# Designing a minibinder against a RelE/StbE toxin

A lone tyrosine stood out among the arginines of the binding site, its ring offering a surface for packing and its hydroxyl a partner for hydrogen bonding. It belonged to the target, a RelE/StbE family mRNA interferase toxin from a type II toxin-antitoxin system of Alphaproteobacteria.

Target sequence: MAYKVFIPGRVQKQIDKLPRNVWLRVRSVIDQLEDNPRSNRAKKLSGLPDTWRIRAGDYRILYSIEDDKLIVLVIKIGHRREIYR

Starting minibinder, 92 residues: MSLIEIIEEKGDGVLINPEKGNIHIELGEDGDFEVDIDLNVIGDILNVKVDVEYNGENIAEESFIAKVSEIEKVFEIAEKFMEEWKEKIENQ

Predicted structure:
């Protein structure tokens, strides 16, 4: 089952500002979400409704899953020390 | 210091949901290993779940109950759990 990953414009701007090596890692992780947004690399956050986290090095990608639409919505991307602020 | 202040000083990333009493703590890392703590706070009781990740994958978890007053021991347990798994993986 393949999901379409939607990246809002505000999040895409955050991605565009990342250093090249981080950008590539973030891109690779986002591509993995298309195949399996619930892999063993993903963690459902109990502190937020319908929110999942996946790592890209020191960065975190927060997203939600809409199974009936086969959509992964990227909510936020940020460094581990900033992502929950 | 309050529970929240202790947690925020110790954790690299902390997510708090005060309405449900849930606290997610990204406690720290050692190389490719990371350890997370998820707390559910009910009164003076902590329901604790500890997760160890290796290269972004969850490889181990453990759950237990502690008192709020024992939060620093919870950190020690979590850090030792990560170190034990690191030793297991690196010595294979």
């Amino acid at each position: 089952m393949a999901y379409k990953v939607f990246i809002p414009g505000r999040v895409q701007k955050q991605i565009d500002k990342l250093p090249r090596n981080v950008w590539l890692r973030v891109r690779s992780v986002i591509d993995q979400l298309e195949d399996n947004p619930r892999s063993n690399r993903a963690k459902k956050l109990s502190g937020l409704p319908d929110t999942w986290r996946i790592r890209a090095g020191d960065y975190r990608i927060l997203y939600s899953i809409e199974d009936d639409k086969l959509i992964v919505l990227v909510i936020k991307i940020g460094h581990r020390r900033e992502i929950y602020r | 210091m309050s529970l929240i202040e202790i947690i925020e000083e110790k954790g690299d990333g902390v997510l708090i949901n005060p309405e449900k009493g849930n606290i997610h703590i990204e406690l720290g890392e050692d190389g490719d290993f990371e350890v997370d703590i998820d707390l559910n706070v009910i009164g003076d009781i902590l329901n604790v779940k500890v997760d160890v990740e290796y290269n972004g994958e969850n490889i181990a978890e453990e759950s237990f109950i502690a008192k709020v007053s024992e939060i620093e021991k919870v950190f020690e347990i979590a850090e030792k759990f990560m170190e034990e798994w690191k030793e297991k993986i690196e010595n294979q």

All structures were computed, and every verdict on binding came from a predicted score for the interface rather than a measurement. A script chose the binder mutations, and each mutant was compared with the baseline, the best design up to that point.

## Mutant 1

His24Asp + Gly28Pro + Glu53Asp ranked better and became the baseline. On binder strand 2, His24 had rested against target Lys43, Leu45 and Tyr84. The smaller Asp24 hydrogen-bonded to target Ser46 and the backbone of Ser46 and Gly47, plausibly a good fit because carboxylates readily accept bonds from hydroxyls and backbone amides.

On strand 4, Asp53 switched its salt bridge from target Arg53 to Arg55, while loop residue Pro28 made no lasting contact. Binder Asp36 and Asp51 lost their bridges to target Lys43. No single mutation could be credited.

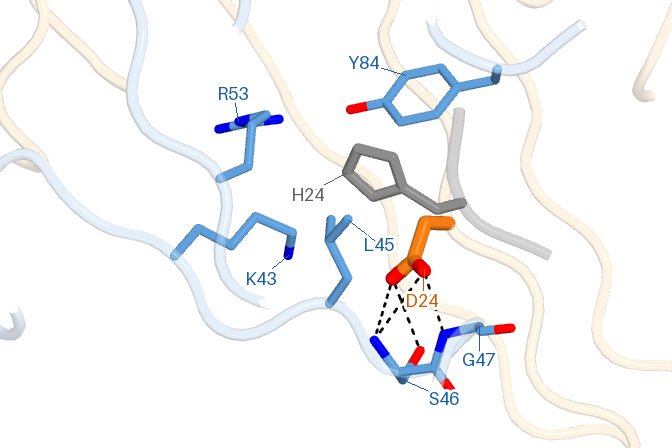
His24Asp near target Lys43, Leu45, Ser46 and Gly47, with the old side chain gray, the new one orange and target residues blue. In every panel, a dashed line is a polar contact in that particular model; only those that persist from model to model count as bonds in the text.

## Mutant 2

Leu15Ile + Glu29Arg ranked about level with the baseline and was not kept. On strand 1, Ile15 covered the same target patch as leucine: Leu45, Gly47, Leu48 and Tyr84. In a binder loop, Arg29 replaced a like-charge approach to target Asp58 with a salt bridge. Either both mutations were neutral or their effects cancelled.

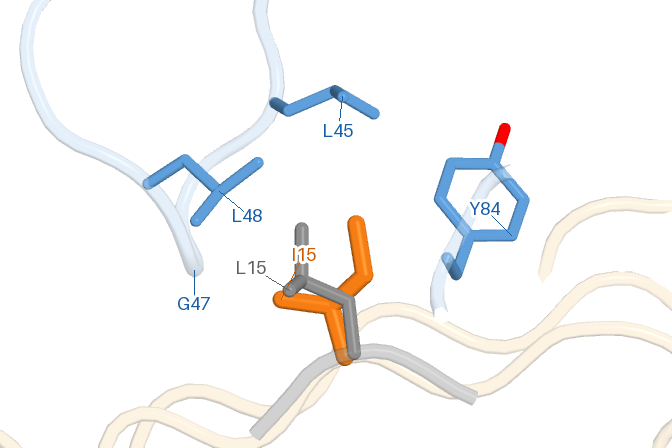
Leu15Ile beside target Leu45, Gly47, Leu48 and Tyr84.

## Mutant 3

Leu15Tyr + Asp24Asn + Glu26Lys was predicted to bind far worse, and the complex could not be modelled reliably. Glu26, on strand 2, had paired with target Arg53, Arg55 and Arg60 and hydrogen-bonded to Tyr84. Lysine there probably met repulsion, although added bulk at 15 and lost charge at 24 may have contributed.

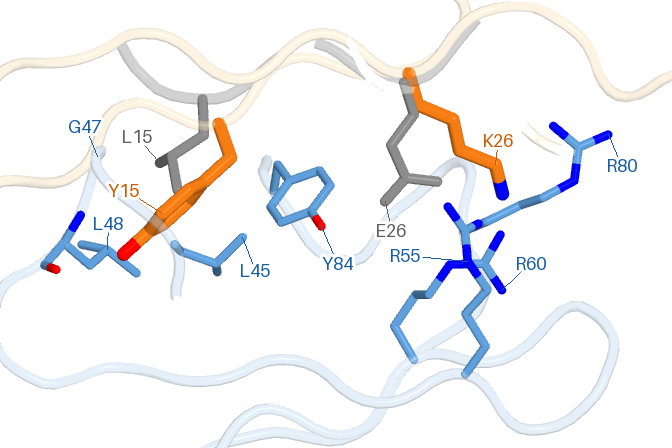
Glu26Lys and Leu15Tyr laid onto the baseline pose, near target Leu45, Arg55, Arg60 and Tyr84.

## Mutant 4

Asp24Met + Glu26Val ranked far worse. No trustworthy binding arrangement emerged, so only the old contacts offered an explanation: these nonpolar side chains could presumably replace neither the hydrogen bonds to the target's Ser46 loop nor the salt bridges to its arginines.

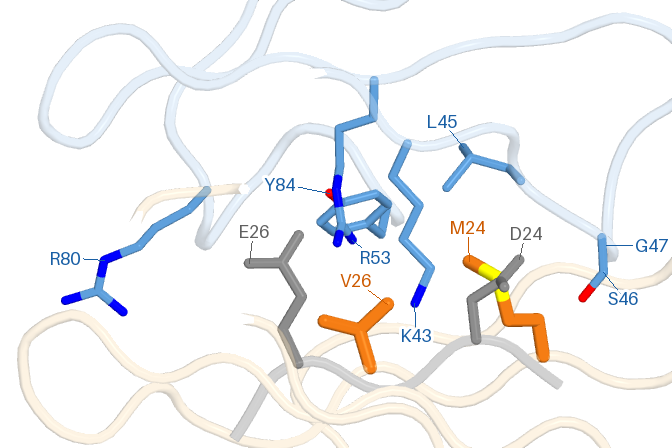
Glu26Val and Asp24Met with target Ser46, Gly47, Arg53 and Tyr84.

## Mutant 5

With Gly13Met + Glu29Val, predicted affinity decreased. Gly13, on strand 1, had only grazed target Tyr84, whereas methionine lay against Arg80, Arg81 and Tyr84. Val29 also touched target Arg80, but binder Leu15 lost contact with target Leu45. The added packing may have come at the expense of an existing fit.

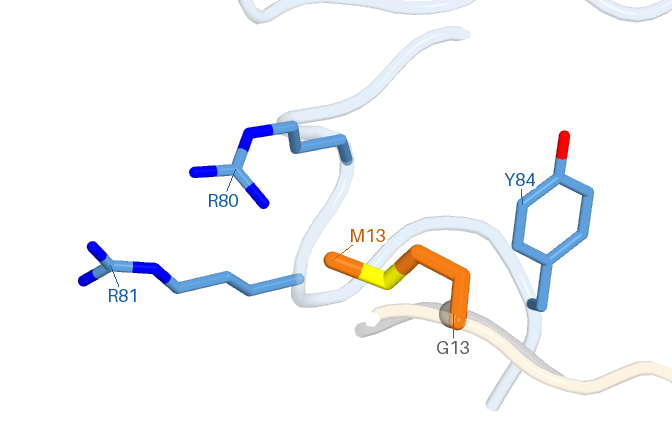
Gly13Met beside target Arg80, Arg81 and Tyr84.

## Mutant 6

Glu29Arg alone was predicted to be advantageous and was carried forward. Glutamate had sat near the similarly negative target Asp58. Arginine formed a salt bridge with it and leaned against target Arg80, probably turning local repulsion into attraction. In hindsight, Leu15Ile appeared to have offset this gain in mutant 2.

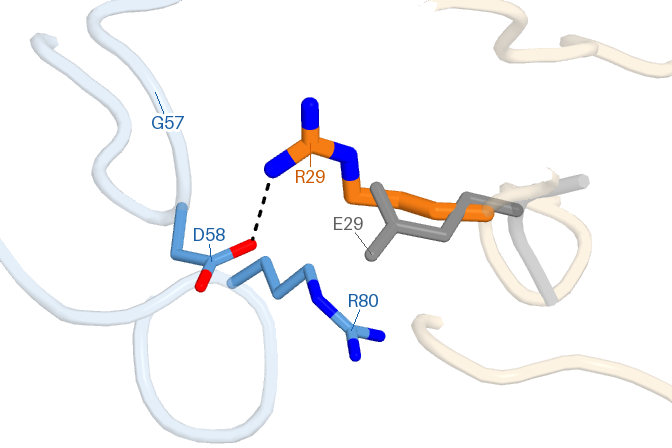
Glu29Arg with target Gly57, Asp58 and Arg80.

## Mutant 7

Leu15Ile + Asn22His + Asp36Glu was far inferior by the score. On strand 2, His22 lost asparagine's hydrogen bond to the target Ser46 backbone, and binder Asp24 no longer touched target Leu45. Yet Ile15 kept its partners, and Glu36 on strand 3 gained a bridge to target Lys43. The contacts did not fully explain so large a drop.

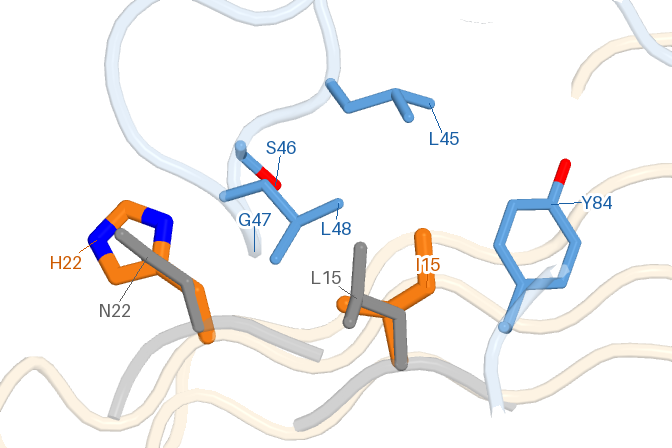
Leu15Ile and Asn22His near target Leu45, Ser46, Leu48 and Tyr84.

## Mutant 8

Predicted affinity decreased sharply with Leu15Met + Glu34Asp + Asp53Glu. Met15 lost contact with target Gly47. On strand 3, Asp34 still paired with target Arg55 but no longer with Arg60, suggesting that reach mattered as well as charge. Glu53 added a bridge to target Arg53, while binder Asp24 and Arg29 lost packing, leaving several possible causes.

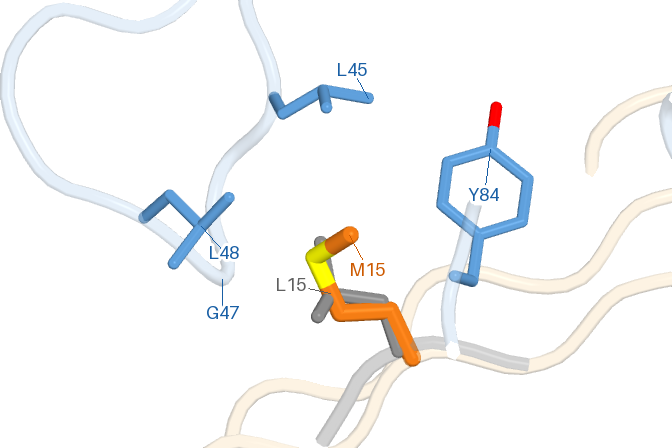
Leu15Met beside target Leu45, Gly47, Leu48 and Tyr84.

## Mutant 9

Asn22Val was predicted to be tolerated, ranking about the same, and the baseline stayed. Valine still touched target Ser46 but gave up the hydrogen bond to its backbone. Binder Asn17 gained one to the target Gly47 backbone, and binder Asp36 bridged to target Lys43, perhaps in compensation.

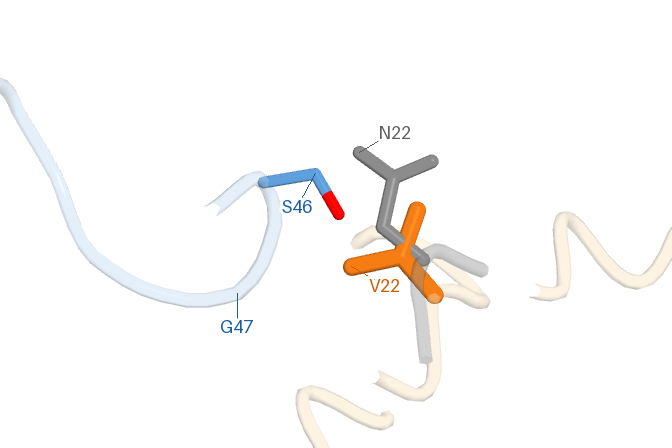
Asn22Val next to target Ser46 and Gly47.

## Mutant 10

Val14Leu + Asn55Ile ranked far worse, for reasons the contacts did not reveal. Position 14, on strand 1, still only brushed target Tyr84, and loop position 55 kept its backbone hydrogen bond to target Arg41. Binder Asp51 even regained its bridge to target Lys43.

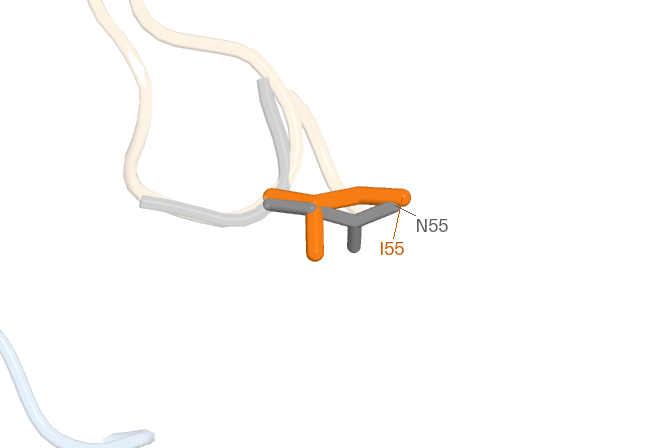
Asn55Ile, with no target residue near enough to be drawn.

## Mutant 11

Asp38Thr + Glu76Asp was superior by the score and became the baseline. On strand 3, Thr38 exchanged a salt bridge with target Lys43 for a hydrogen bond, and that lysine now paired with binder Asp24. Removing a competing acid may have allowed this. Position 76, on helix 2, made no persistent target contact, but its contribution could not be excluded.

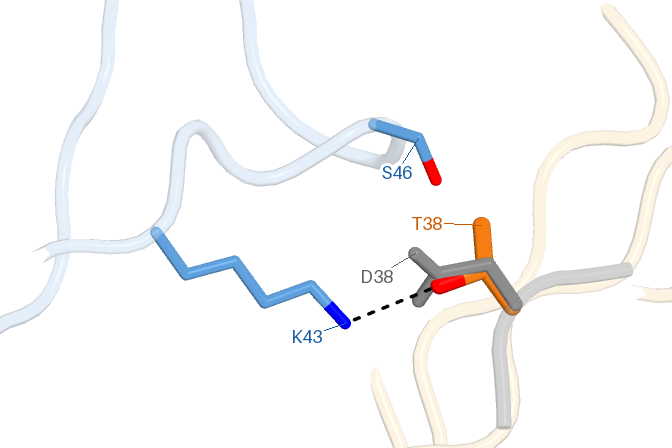
Asp38Thr with target Lys43 and Ser46.

## Mutant 12

Val14Ile + Glu26Met was predicted to be severely damaging. Ile14 stayed at the margin of the interface. Met26 lay against target Arg80 and Tyr84 but lacked glutamate's salt bridges and hydrogen bond. Binder Leu27 and Glu34 gained polar contacts with target Arg80, apparently too little to compensate.

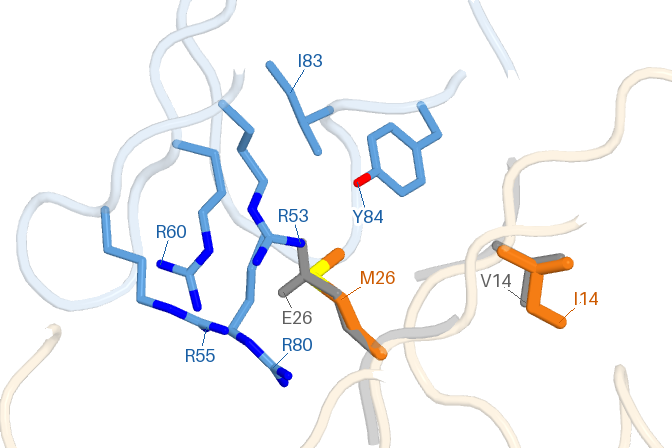
Glu26Met and Val14Ile near target Arg53, Arg55, Arg60, Arg80 and Tyr84.

## Mutant 13

Glu26Lys + Glu34Ile ranked far worse, and the binder could not be placed with confidence. Both glutamates had paired with target Arg55 and Arg60. Reversing one charge and removing the other probably left that positive cluster poorly balanced.

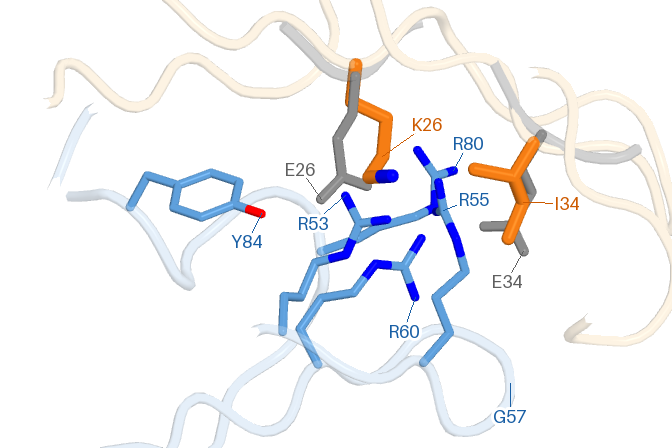
Glu26Lys and Glu34Ile laid onto the baseline pose, near target Arg53, Arg55 and Arg60.

## Mutant 14

Asn22Met + Glu34Phe was predicted to bind much worse. Phe34 stayed against target Arg55 but could not form salt bridges with it or Arg60. Met22 lost the bond to the target Ser46 backbone, and binder Asp24 lost its bonds to the target Lys43 and Ser46 side chains. Because valine had been tolerated at 22, Glu34Phe seemed the likelier cause.

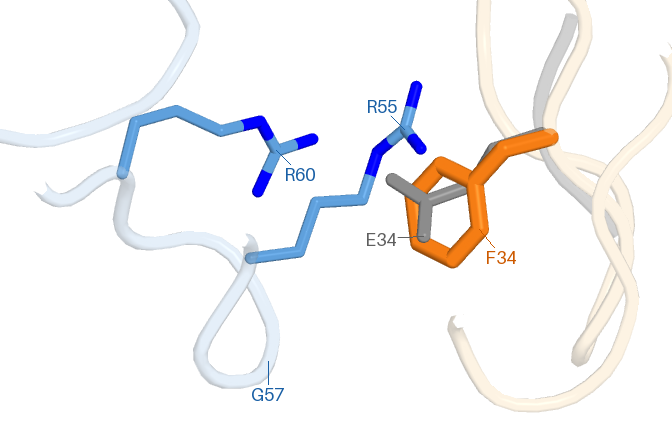
Glu34Phe beside target Arg55, Gly57 and Arg60.

## Mutant 15

Glu26Lys by itself was far inferior by the score and gave no dependable model of the complex. This mutation, shared with mutants 3 and 13, was thus sufficient for a large loss, most likely because it put a positive charge where glutamate had engaged target Arg53, Arg55 and Arg60.

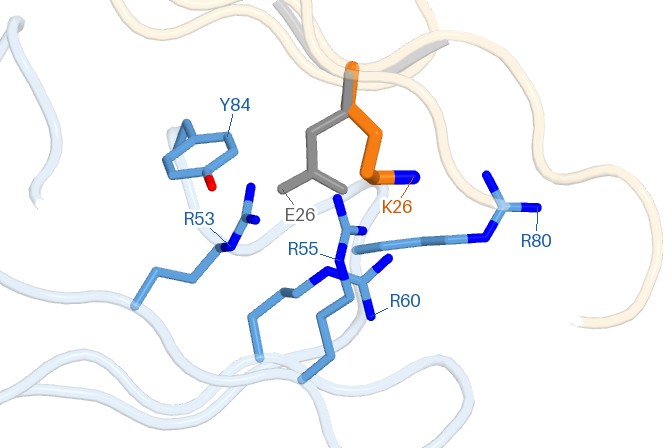
Glu26Lys laid onto the baseline pose, with target Arg53, Arg55, Arg60 and Tyr84.

## Mutant 16

Arg29Tyr ranked worse. Tyrosine preserved the contact with target Arg80 but lost the salt bridge to Asp58, suggesting that arginine's advantage depended on its charge and not on packing alone.

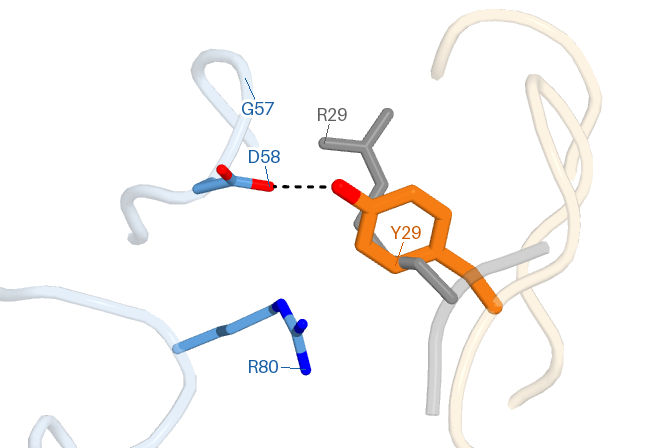
Arg29Tyr with target Gly57, Asp58 and Arg80.

## The final design and the target's preferences

Mutant 11 was the overall best, ranking far better than the start, with a confidently predicted interface. It carried His24Asp + Gly28Pro + Glu29Arg + Asp38Thr + Glu53Asp + Glu76Asp.

Final sequence: MSLIEIIEEKGDGVLINPEKGNIDIELPRDGDFEVDITLNVIGDILNVKVDVDYNGENIAEESFIAKVSEIEKVFDIAEKFMEEWKEKIENQ

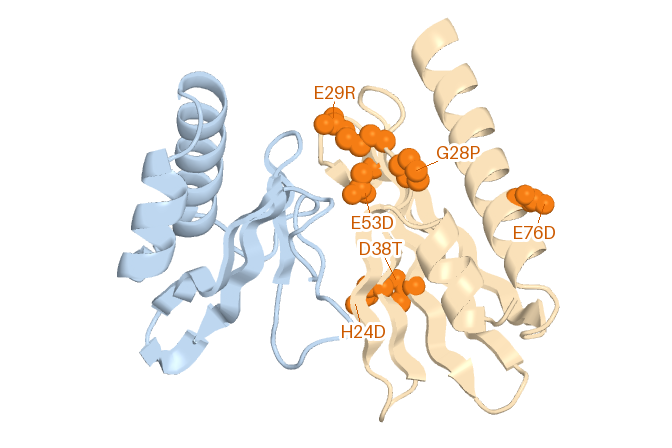
The final complex, with the target pale blue, the binder pale orange and side chains that differ from the start as orange spheres.

The predictions favored acidic binder strands facing target Arg53, Arg55 and Arg60. The evidence was strongest for binder Glu26, followed by Glu34, with Asp36 and Asp53 adding salt bridges. Charge had to match locally, however: opposite target Asp58, arginine was preferred at binder position 29.

Along the target loop from Lys43 to Leu48, the best design used small polar side chains, Asp24 and Thr38, alongside hydrophobic Leu15, which also reached target Tyr84. Binder position 22 accepted asparagine or valine.

Above all, the predictions argued against lysine at binder position 26. Less directly, since the evidence came from combined mutations, they disfavored nonpolar residues at 26 or 34, a shorter acid at 34, and replacing Leu15.